The starting design is a nanobody that rests its CDR3, part of its CDR2 and some framework residues against a GIY-YIG domain-containing protein from a Candidatus Nealsonbacteria bacterium. No experiment was done: all structures and effects on binding are computed.

The target sequence, possibly a single domain: MTNWYNFSEDLNLVPSTEGVYLLADTYHNVAYAGRADDLRKRLSEHPDPQNSCLRRKNIEYFAFEENSNSESRETELIDKYDPECNRT

The starting nanobody, numbered sequentially rather than by an antibody scheme: QVQLVESGGGLVQAGGSLRLSCAASGYTFSNYMMGWFRQAPGKEREGVAAMSWESGRTLYADSVKGRFTISRDKGKNTVYLQMDSLKPEDTATYYCAARDQSVPNPKWSHWGQGTQVTVSS

In silico complex, binder last:
């Protein structure tokens, strides 16, 4: 996961496939790591108004990776980044 | 300093094919993503296809998958969009764009002037 994409420009280029994603602020600090059965649908729902941690953050960027083993990959990303918004 | 010049647009019948070219000058593109966007009258500009210059990894909008192919020729500093099985809904002005991935806030900051594609039924 090396490429950052903007919510304002890039959502329709996200594939409708299983995978994992990162959400980041304007400085690329990773605030959340997640998985989805459909990356396009899930990323189009962000920021989730029900997640107060993400609402407090200025989330402008996402990264994603297509991955059919998304549950294990999500765990690796959470372990690697320890994102604030996954702890709450 | 980056200049992008699109060509290859025109009028084509539904089911036909067209190949767009985007000649780039003024930069080395090793950390760039190149893309094609389109805008129909009264609609927002939307991404069509994108390609990492160095790795060749591609992304496509769902509406064009299987019909459009983005490619590049590094020797000519040129990006292509092969458009097959064209539909009237593909009618739009098509823009080439460049995104520098090495900067802190990457965005599509370089744009061509556009080329018109019209697909008649």
């Amino acid at each position: 996961m090396t490429n950052w994409y903007n919510f304002s420009e890039d959502l329709n280029l996200v594939p409708s496939t299983e995978g994992v994603y990162l959400l980041a602020d304007t400085y690329h600090n990773v605030a959340y790591a997640g998985r989805a059965d459909d990356l396009r649908k899930r990323l189009s729902e962000h920021p989730d108004p029900q997640n107060s941690c993400l609402r407090r953050k200025n989330i402008e960027y996402f990264a994603f990776e297509e991955n059919s083993n998304s549950e294990s990959r999500e765990t690796e990303l959470i372990d690697k980044y320890d994102p604030e918004c996954n702890r709450t | 300093q980056v200049q992008l010049v699109e060509s290859g647009g025109g009028l084509v019948q539904a089911g036909g094919s067209l190949r767009l070219s985007c000649a780039a000058s003024g930069y080395t593109f090793s950390n760039y993503m190149m893309g094609w966007f389109r805008q129909a009258p009264g609609k927002e500009r939307e991404g069509v296809a994108a390609m990492s210059w160095e790795s060749g990894r591609t992304l496509y909008a769902d509406s064009v998958k299987g019909r459009f192919t983005i490619s590049r020729d590094k020797g000519k500093n040129t990006v292509y969009l092969q458009m097959d099985s064209l539909k009237p809904e593909d009618t739009a002005t098509y823009y080439c764009a460049a995104r520098d991935q090495s900067v802190p806030n990457p965005k599509w900051s370089h744009w061509g002037q556009g080329t018109q594609v019209t697909v008649s039924s």

In CDR3, Arg99 forms salt bridges with target Glu9 and Asp10, Trp108 meets the same acids, and residues 104 to 106 lie along target His28 and Tyr61. Leu59 in CDR2 packs against the target's Tyr5, Leu13 and Phe64, and Met33 in CDR1 also touches Tyr5. Framework Gly47 and Asp62 reach target Asn12 and Arg40, respectively. Every substitution is in the nanobody and is made on the parent sequence, meaning the best design so far.

Problem: What does Arg57Val do in CDR2?

Solution: The predicted effect is negative. Arg57 has no stable contact with the target, yet the valine mutant cannot be placed reliably, so the contacts offer no explanation.

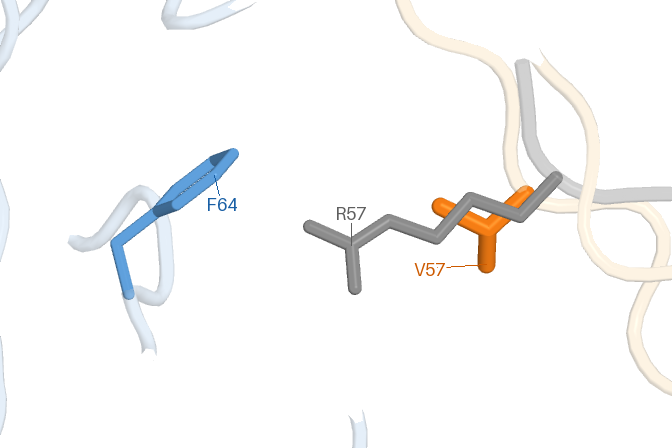
Arg57Val near target Phe64, with the old side chain gray, the new one orange and target residues blue. The close-ups each come from a single predicted structure, whose polar contacts are dashed; some don't hold up in repeat predictions, and the text doesn't count them.

Problem: How does the CDR2 pair Arg57Tyr/Leu59Phe fare?

Solution: It is expected to reduce affinity, and no dependable binding mode emerges. Phenylalanine may fit poorly where Leu59 sits among target Tyr5, Leu13 and Phe64, but this mutant cannot separate the two substitutions.

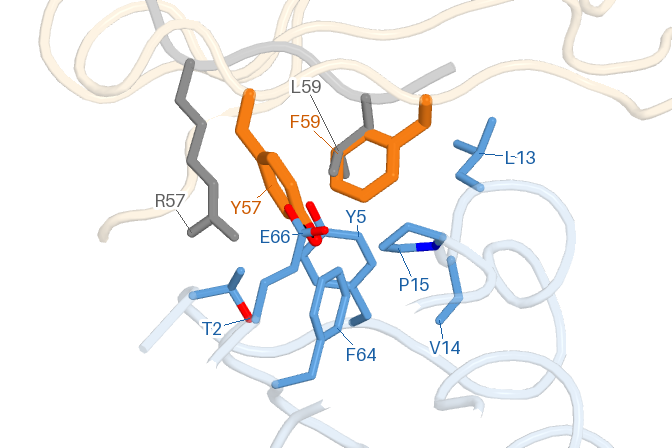
Arg57Tyr/Leu59Phe with target Tyr5, Leu13, Phe64 and Glu66.

Problem: What follows from Ala50Phe, also in CDR2?

Solution: The modelled interface deteriorates. Ala50 only grazes target Leu13, and with phenylalanine the docking becomes uncertain. The gap may be too small for a ring.

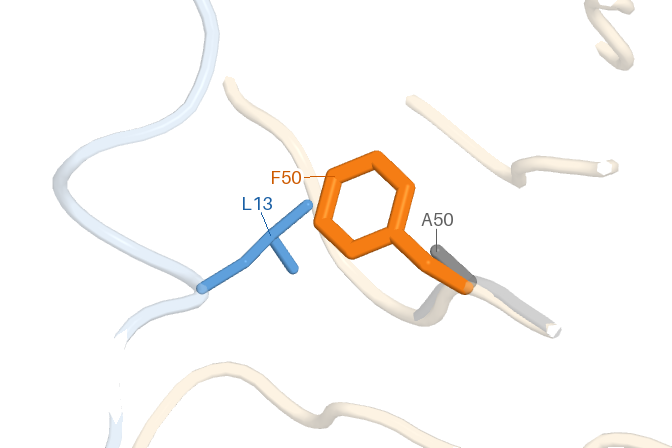
Ala50Phe, overlaid on the parent's pose, beside target Leu13.

Problem: What happens when CDR3 receives Pro104Lys/Pro106Ile?

Solution: The predicted effect is strongly positive. Lys104 keeps the backbone hydrogen bond to target His28 and adds packing against Tyr27. Where Pro106 touched only Tyr61, Ile106 packs against target Trp4, His28 and Tyr61, and its backbone hydrogen-bonds to Asn6 and Tyr61. Nanobody Met33 also gains contact with target Asn3.

Replacing proline frees a backbone NH and relaxes the loop, which plausibly helps it settle against these aromatic residues. The credit belongs to the pair, and both enter the parent sequence.

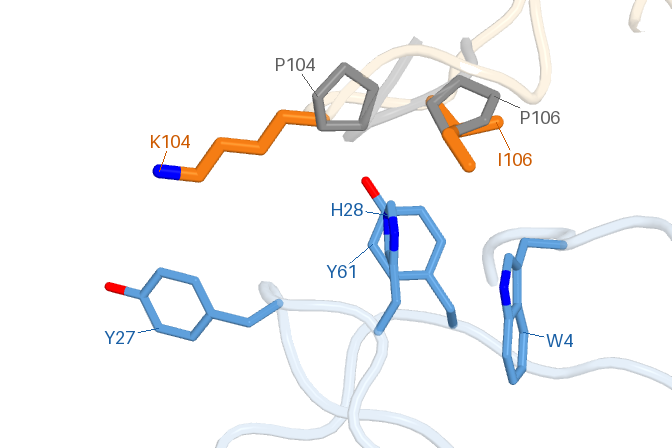
Pro104Lys/Pro106Ile with target Trp4, Tyr27, His28 and Tyr61.

Problem: How does CDR2 respond to Ser52Ile/Leu59Tyr?

Solution: The pair is predicted to be highly deleterious, leaving no credible pose. Isoleucine lacks the hydroxyl with which Ser52 can hydrogen-bond to target Asn3, and tyrosine brings a larger, polar-tipped ring to Leu59's hydrophobic patch. Either could be responsible.

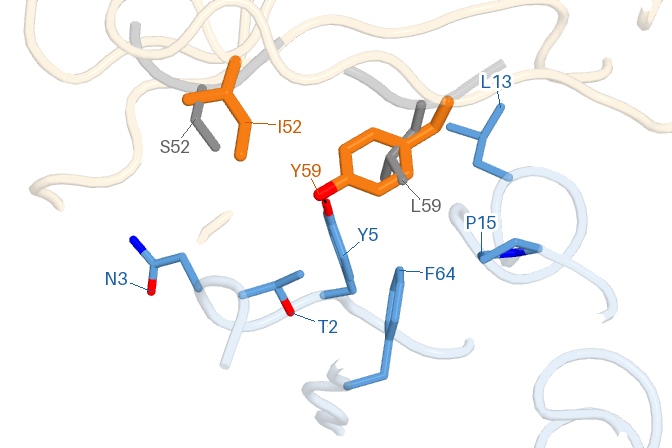
Ser52Ile/Leu59Tyr with target Asn3, Tyr5, Leu13 and Phe64.

Problem: What is the effect of Val103Tyr in CDR3?

Solution: It is expected to reduce affinity. Val103 brushes target His28, whereas the tyrosine finds no lasting partner, and nanobody Ile106 stops packing against target Tyr61. The larger residue seems to disturb the loop without contributing anything itself.

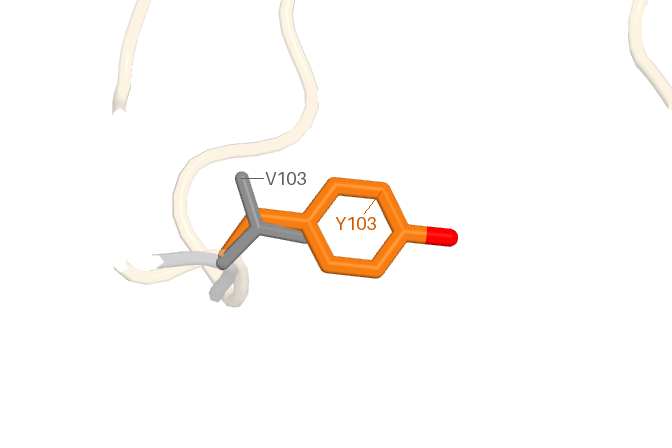
Val103Tyr, with no target residue near enough to draw.

Problem: What comes of Ala50Asn/Lys107Ile, spanning CDR2 and CDR3?

Solution: The modelled interface deteriorates sharply, and the nanobody's position becomes unclear. Ala50 lightly touches target Leu13, and Lys107 skims target Asn6 and Glu9. Placing an amide beside leucine or removing a positive charge near glutamate could each be costly, though such faint contacts settle little.

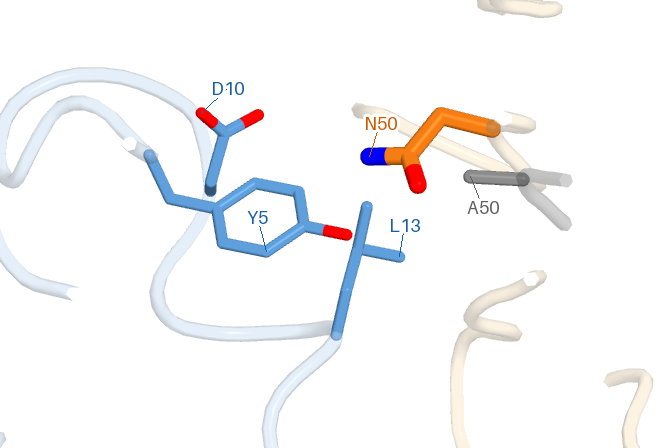
Ala50Asn with target Tyr5, Asp10 and Leu13.

Problem: How does Arg99Leu/Ile106Pro perform in CDR3?

Solution: The predicted effect is strongly negative, with no trustworthy complex. Leucine cannot reproduce Arg99's salt bridges to target Glu9 and Asp10 or its hydrogen bond to the Trp4 backbone. Proline removes the backbone NH at 106, where isoleucine bonds to target Asn6 and Tyr61. Their separate costs are unknown.

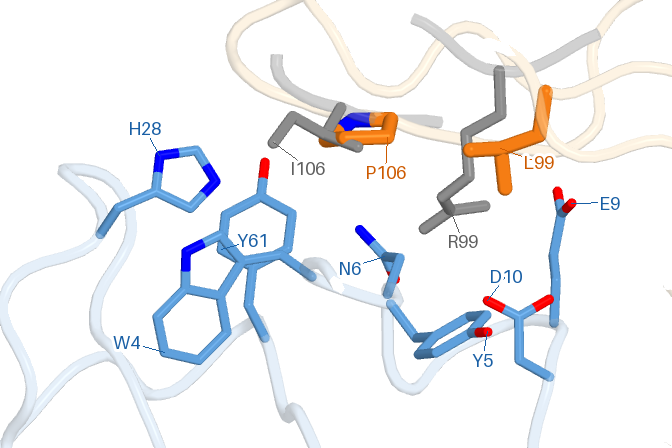
Arg99Leu/Ile106Pro with target Trp4, Asn6, Glu9, Asp10 and Tyr61.

Problem: What does Gln101Val do to CDR3?

Solution: It is expected to reduce affinity greatly. Valine still packs against target Asn3 but loses glutamine's hydrogen bond to the Trp4 backbone. Nanobody Met33 and Ser52 also let go of Asn3, and Arg99 of Glu9, although Asp62 gains a hydrogen bond to target Ser16. The glutamine amide probably helps hold the target's N-terminal stretch in place for its neighbours.

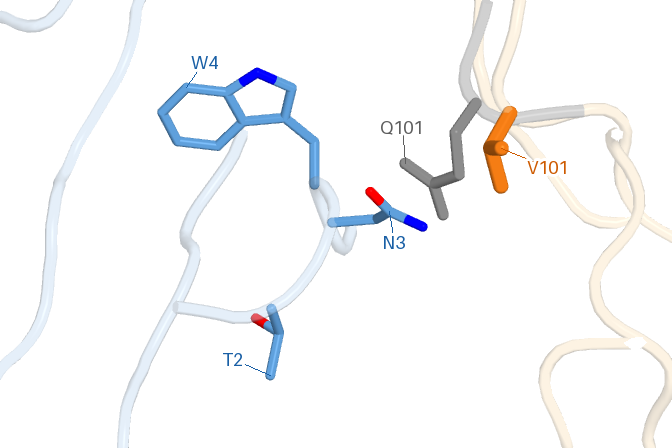
Gln101Val with target Thr2, Asn3 and Trp4.

Problem: What about Trp108Pro, near the end of CDR3?

Solution: This mutant is predicted to be deleterious. Trp108 packs against target Glu9, bonds to it through the backbone and hydrogen-bonds to Asp10, while proline makes no consistent contact. Nanobody Phe37 now touches Glu9, but Ile106 loses its backbone bonds to target Asn6 and Tyr61, and Ser52 its bond to Asn3. The disturbance appears to spread along the loop.

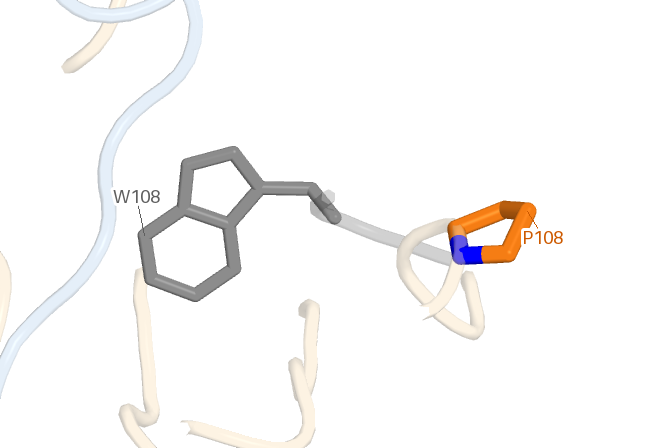
Trp108Pro, with the parent overlaid on the mutant's pose and no target residue near enough to draw.

Problem: And Trp108Phe at the same position?

Solution: The modelled interface deteriorates severely, and no pose is well supported. Phenylalanine is aromatic but smaller, and it lacks the indole NH that can bond to target Asp10. Since proline lacks it too, this site probably needs a donor as well as a broad surface.

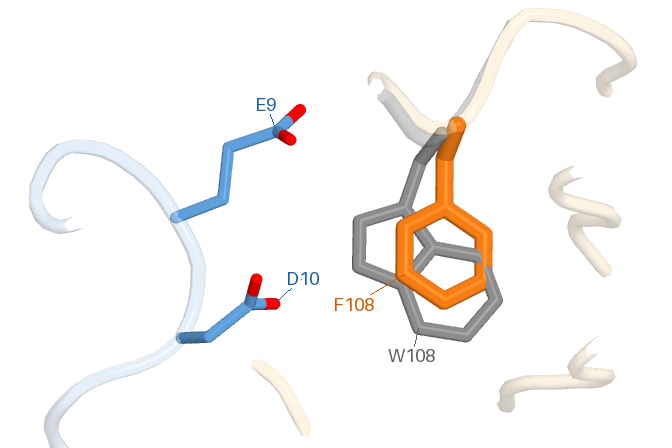
Trp108Phe, overlaid on the parent's pose, with target Glu9 and Asp10.

Problem: How is Lys104Trp received in CDR3?

Solution: Its predicted effect is strongly negative, and the binding mode is left in doubt. Lys104 lies against target Tyr27 with its backbone bonded to His28. A flexible chain may fit there more easily than a bulky indole.

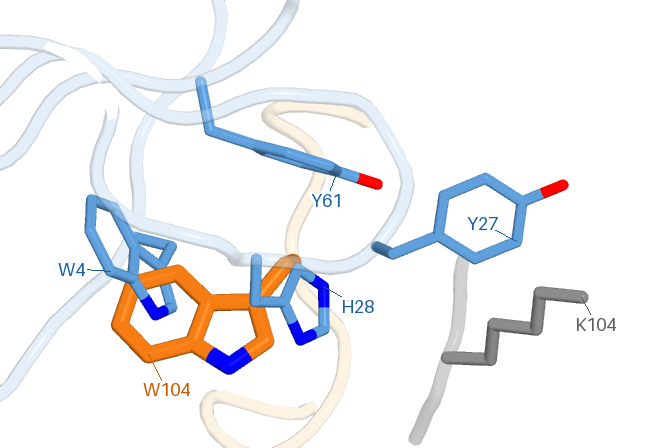
Lys104Trp, overlaid on the parent's pose, with target Trp4, Tyr27, His28 and Tyr61.

Problem: What results from Leu59Asn in CDR2?

Solution: A large drop in affinity is expected, and the mutant finds no convincing placement. Asparagine is close to leucine in size but polar, so it is probably a poor partner for target Tyr5, Leu13 and Phe64. Made alone, this substitution shows that position 59 matters to the prediction.

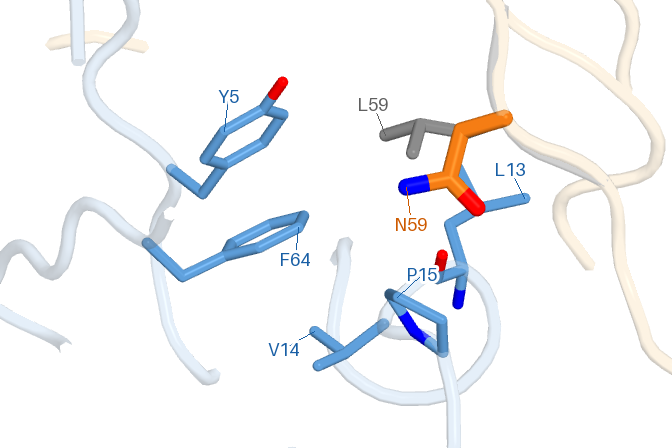
Leu59Asn, overlaid on the parent's pose, with target Tyr5, Leu13 and Phe64.

Problem: How does Ile106Arg fare in CDR3?

Solution: It is predicted to be highly deleterious, with no reliable docking. Ile106 nestles among target Trp4, His28 and Tyr61. Arginine can stack on aromatic rings, but its length and charge apparently suit this cluster less than a compact hydrocarbon does.

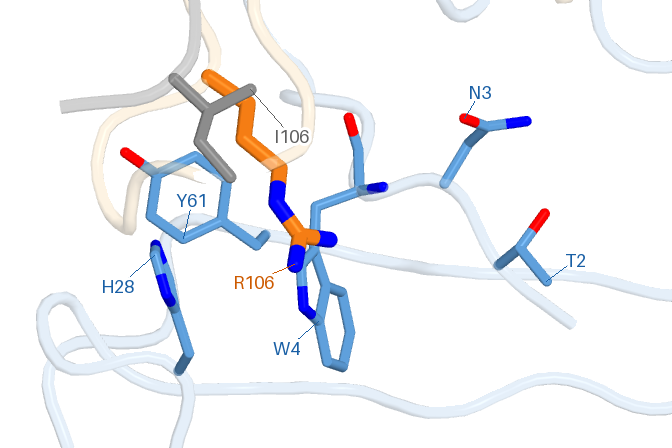
Ile106Arg, overlaid on the parent's pose, with target Trp4, His28 and Tyr61.

Problem: What does Arg99Lys do in CDR3?

Solution: The modelled interface improves. Lysine retains the salt bridge to target Asp10 and the hydrogen bond to the Trp4 backbone, and exchanges the Glu9 salt bridge for a hydrogen bond to Asn6. Nanobody Ser52 loses its bond to target Asn3, and Trp108 its backbone bond to Glu9. The smaller charged group may simply fit this polar site better. Lys99 joins the parent sequence.

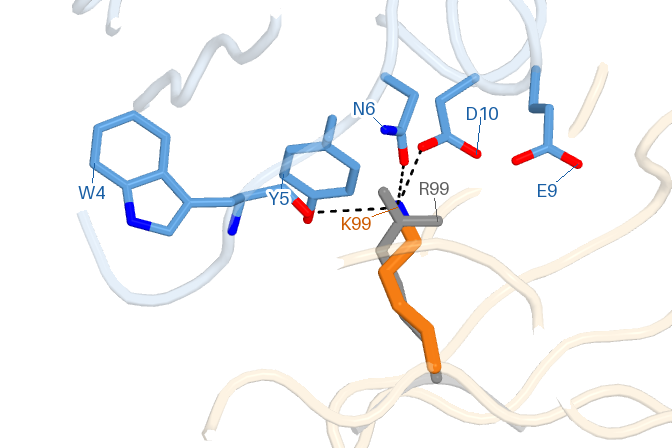
Arg99Lys with target Trp4, Asn6, Glu9 and Asp10.

Problem: What follows from Val103Trp in CDR3?

Solution: It is expected to reduce affinity sharply. Unlike valine, tryptophan packs against target Trp4, His28 and Tyr61 and makes a backbone bond to His28. However, nanobody Lys104 loses its hold on Tyr27 and His28, and Lys99 its bond to the Trp4 backbone. As with tyrosine, a large ring here seems to displace more valuable contacts.

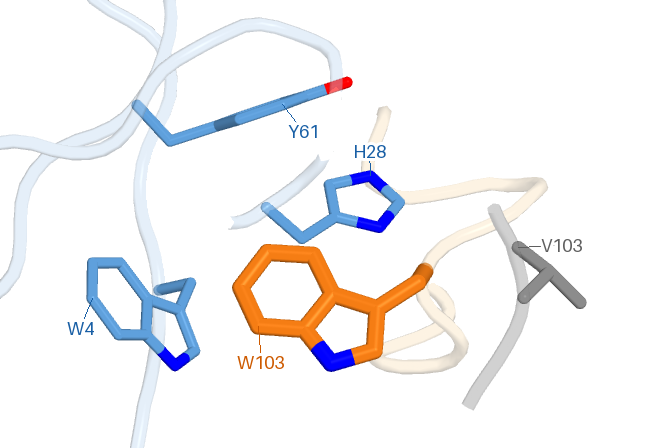
Val103Trp with target Trp4, His28 and Tyr61.

Problem: How does the CDR3 pair Lys104Phe/Ile106Ser perform?

Solution: The predicted effect is strongly negative, and the complex is poorly defined. Phenylalanine puts a rigid ring where lysine lies along target Tyr27, while serine offers little surface to Trp4, His28 and Tyr61. Both are plausible causes.

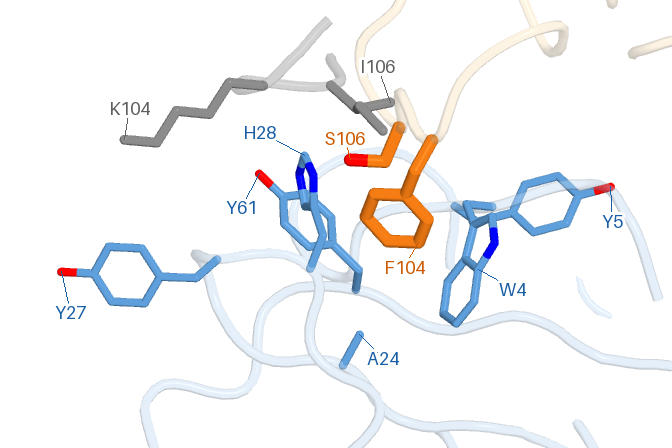
Lys104Phe/Ile106Ser with target Trp4, Tyr27, His28 and Tyr61.

Problem: What does Arg57Tyr do by itself in CDR2?

Solution: It is predicted to be beneficial. Arg57 makes only glancing contact with target Thr2, Phe64 and Glu65, whereas tyrosine packs against Phe64 and hydrogen-bonds to Glu66. Its ring and hydroxyl, both absent from valine, appear well matched to these strand residues. The earlier loss with Arg57Tyr/Leu59Phe may therefore reflect Phe59, although CDR3 has changed since then. Tyr57 is carried forward.

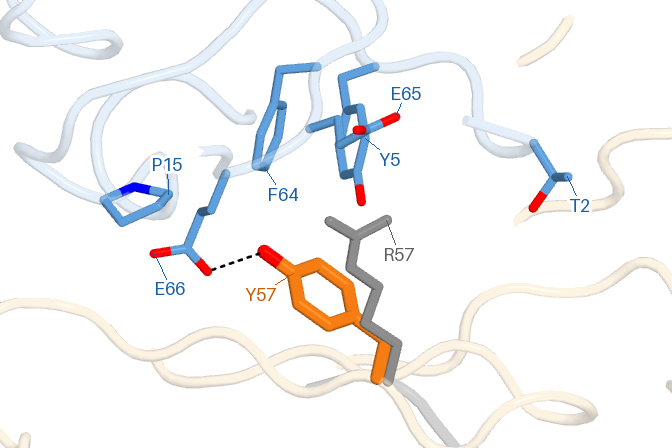
Arg57Tyr with target Thr2, Phe64, Glu65 and Glu66.

Problem: What comes of Lys99Phe/Ile106Pro in CDR3?

Solution: The modelled interface deteriorates greatly, and no clear pose remains. Phenylalanine cannot replace lysine's bonds to target Trp4, Asn6 and Asp10, and proline again removes the backbone NH at 106. Neither substitution can be blamed alone.

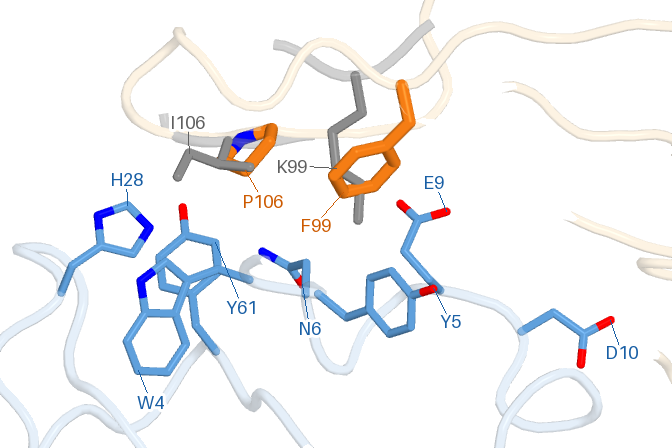
Lys99Phe/Ile106Pro with target Trp4, Asn6, Asp10, His28 and Tyr61.

The best design overall is Arg57Tyr/Arg99Lys/Pro104Lys/Ile106 in place of Pro106. Its interface is modelled with confidence, and its predicted binding is far better than that of the starting design.

Its sequence: QVQLVESGGGLVQAGGSLRLSCAASGYTFSNYMMGWFRQAPGKEREGVAAMSWESGYTLYADSVKGRFTISRDKGKNTVYLQMDSLKPEDTATYYCAAKDQSVKNIKWSHWGQGTQVTVSS

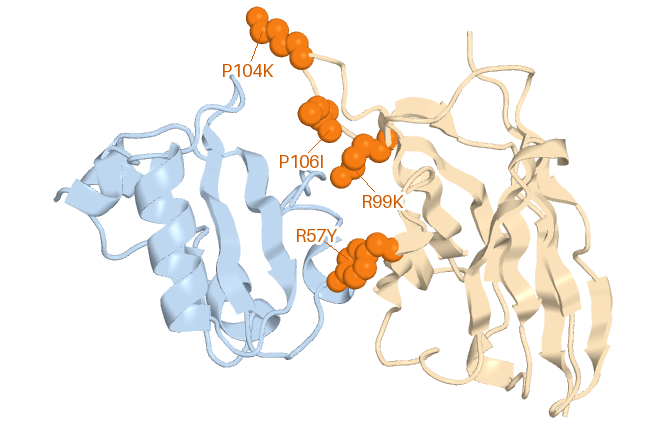
The final complex, target pale blue and nanobody pale orange, with side chains that differ from the start as orange spheres.

Against this target, the predictions favor a CDR3 with a compact hydrophobic residue and a free backbone NH at 106, as isoleucine offers to target Trp4, His28 and Tyr61, together with a flexible lysine at 104 along Tyr27. The polar stretch from target Trp4 to Asp10 calls for hydrogen-bond donors: a positive residue at 99, preferably lysine, glutamine at 101 and tryptophan at 108. In CDR2, they favor leucine at 59 against target Tyr5, Leu13 and Phe64, and tyrosine at 57 to reach Phe64 and Glu66.

They disfavor large rings at 50, 103 and 104, asparagine at 59, arginine at 106, and the loss of side-chain donors at 101 or 108. Mutants with a ring at 59, a nonpolar residue at 99 or a restored proline at 106 also fare poorly in the models, though each carries a second substitution. A new contact is worth having only if the rest of the loop keeps its grip.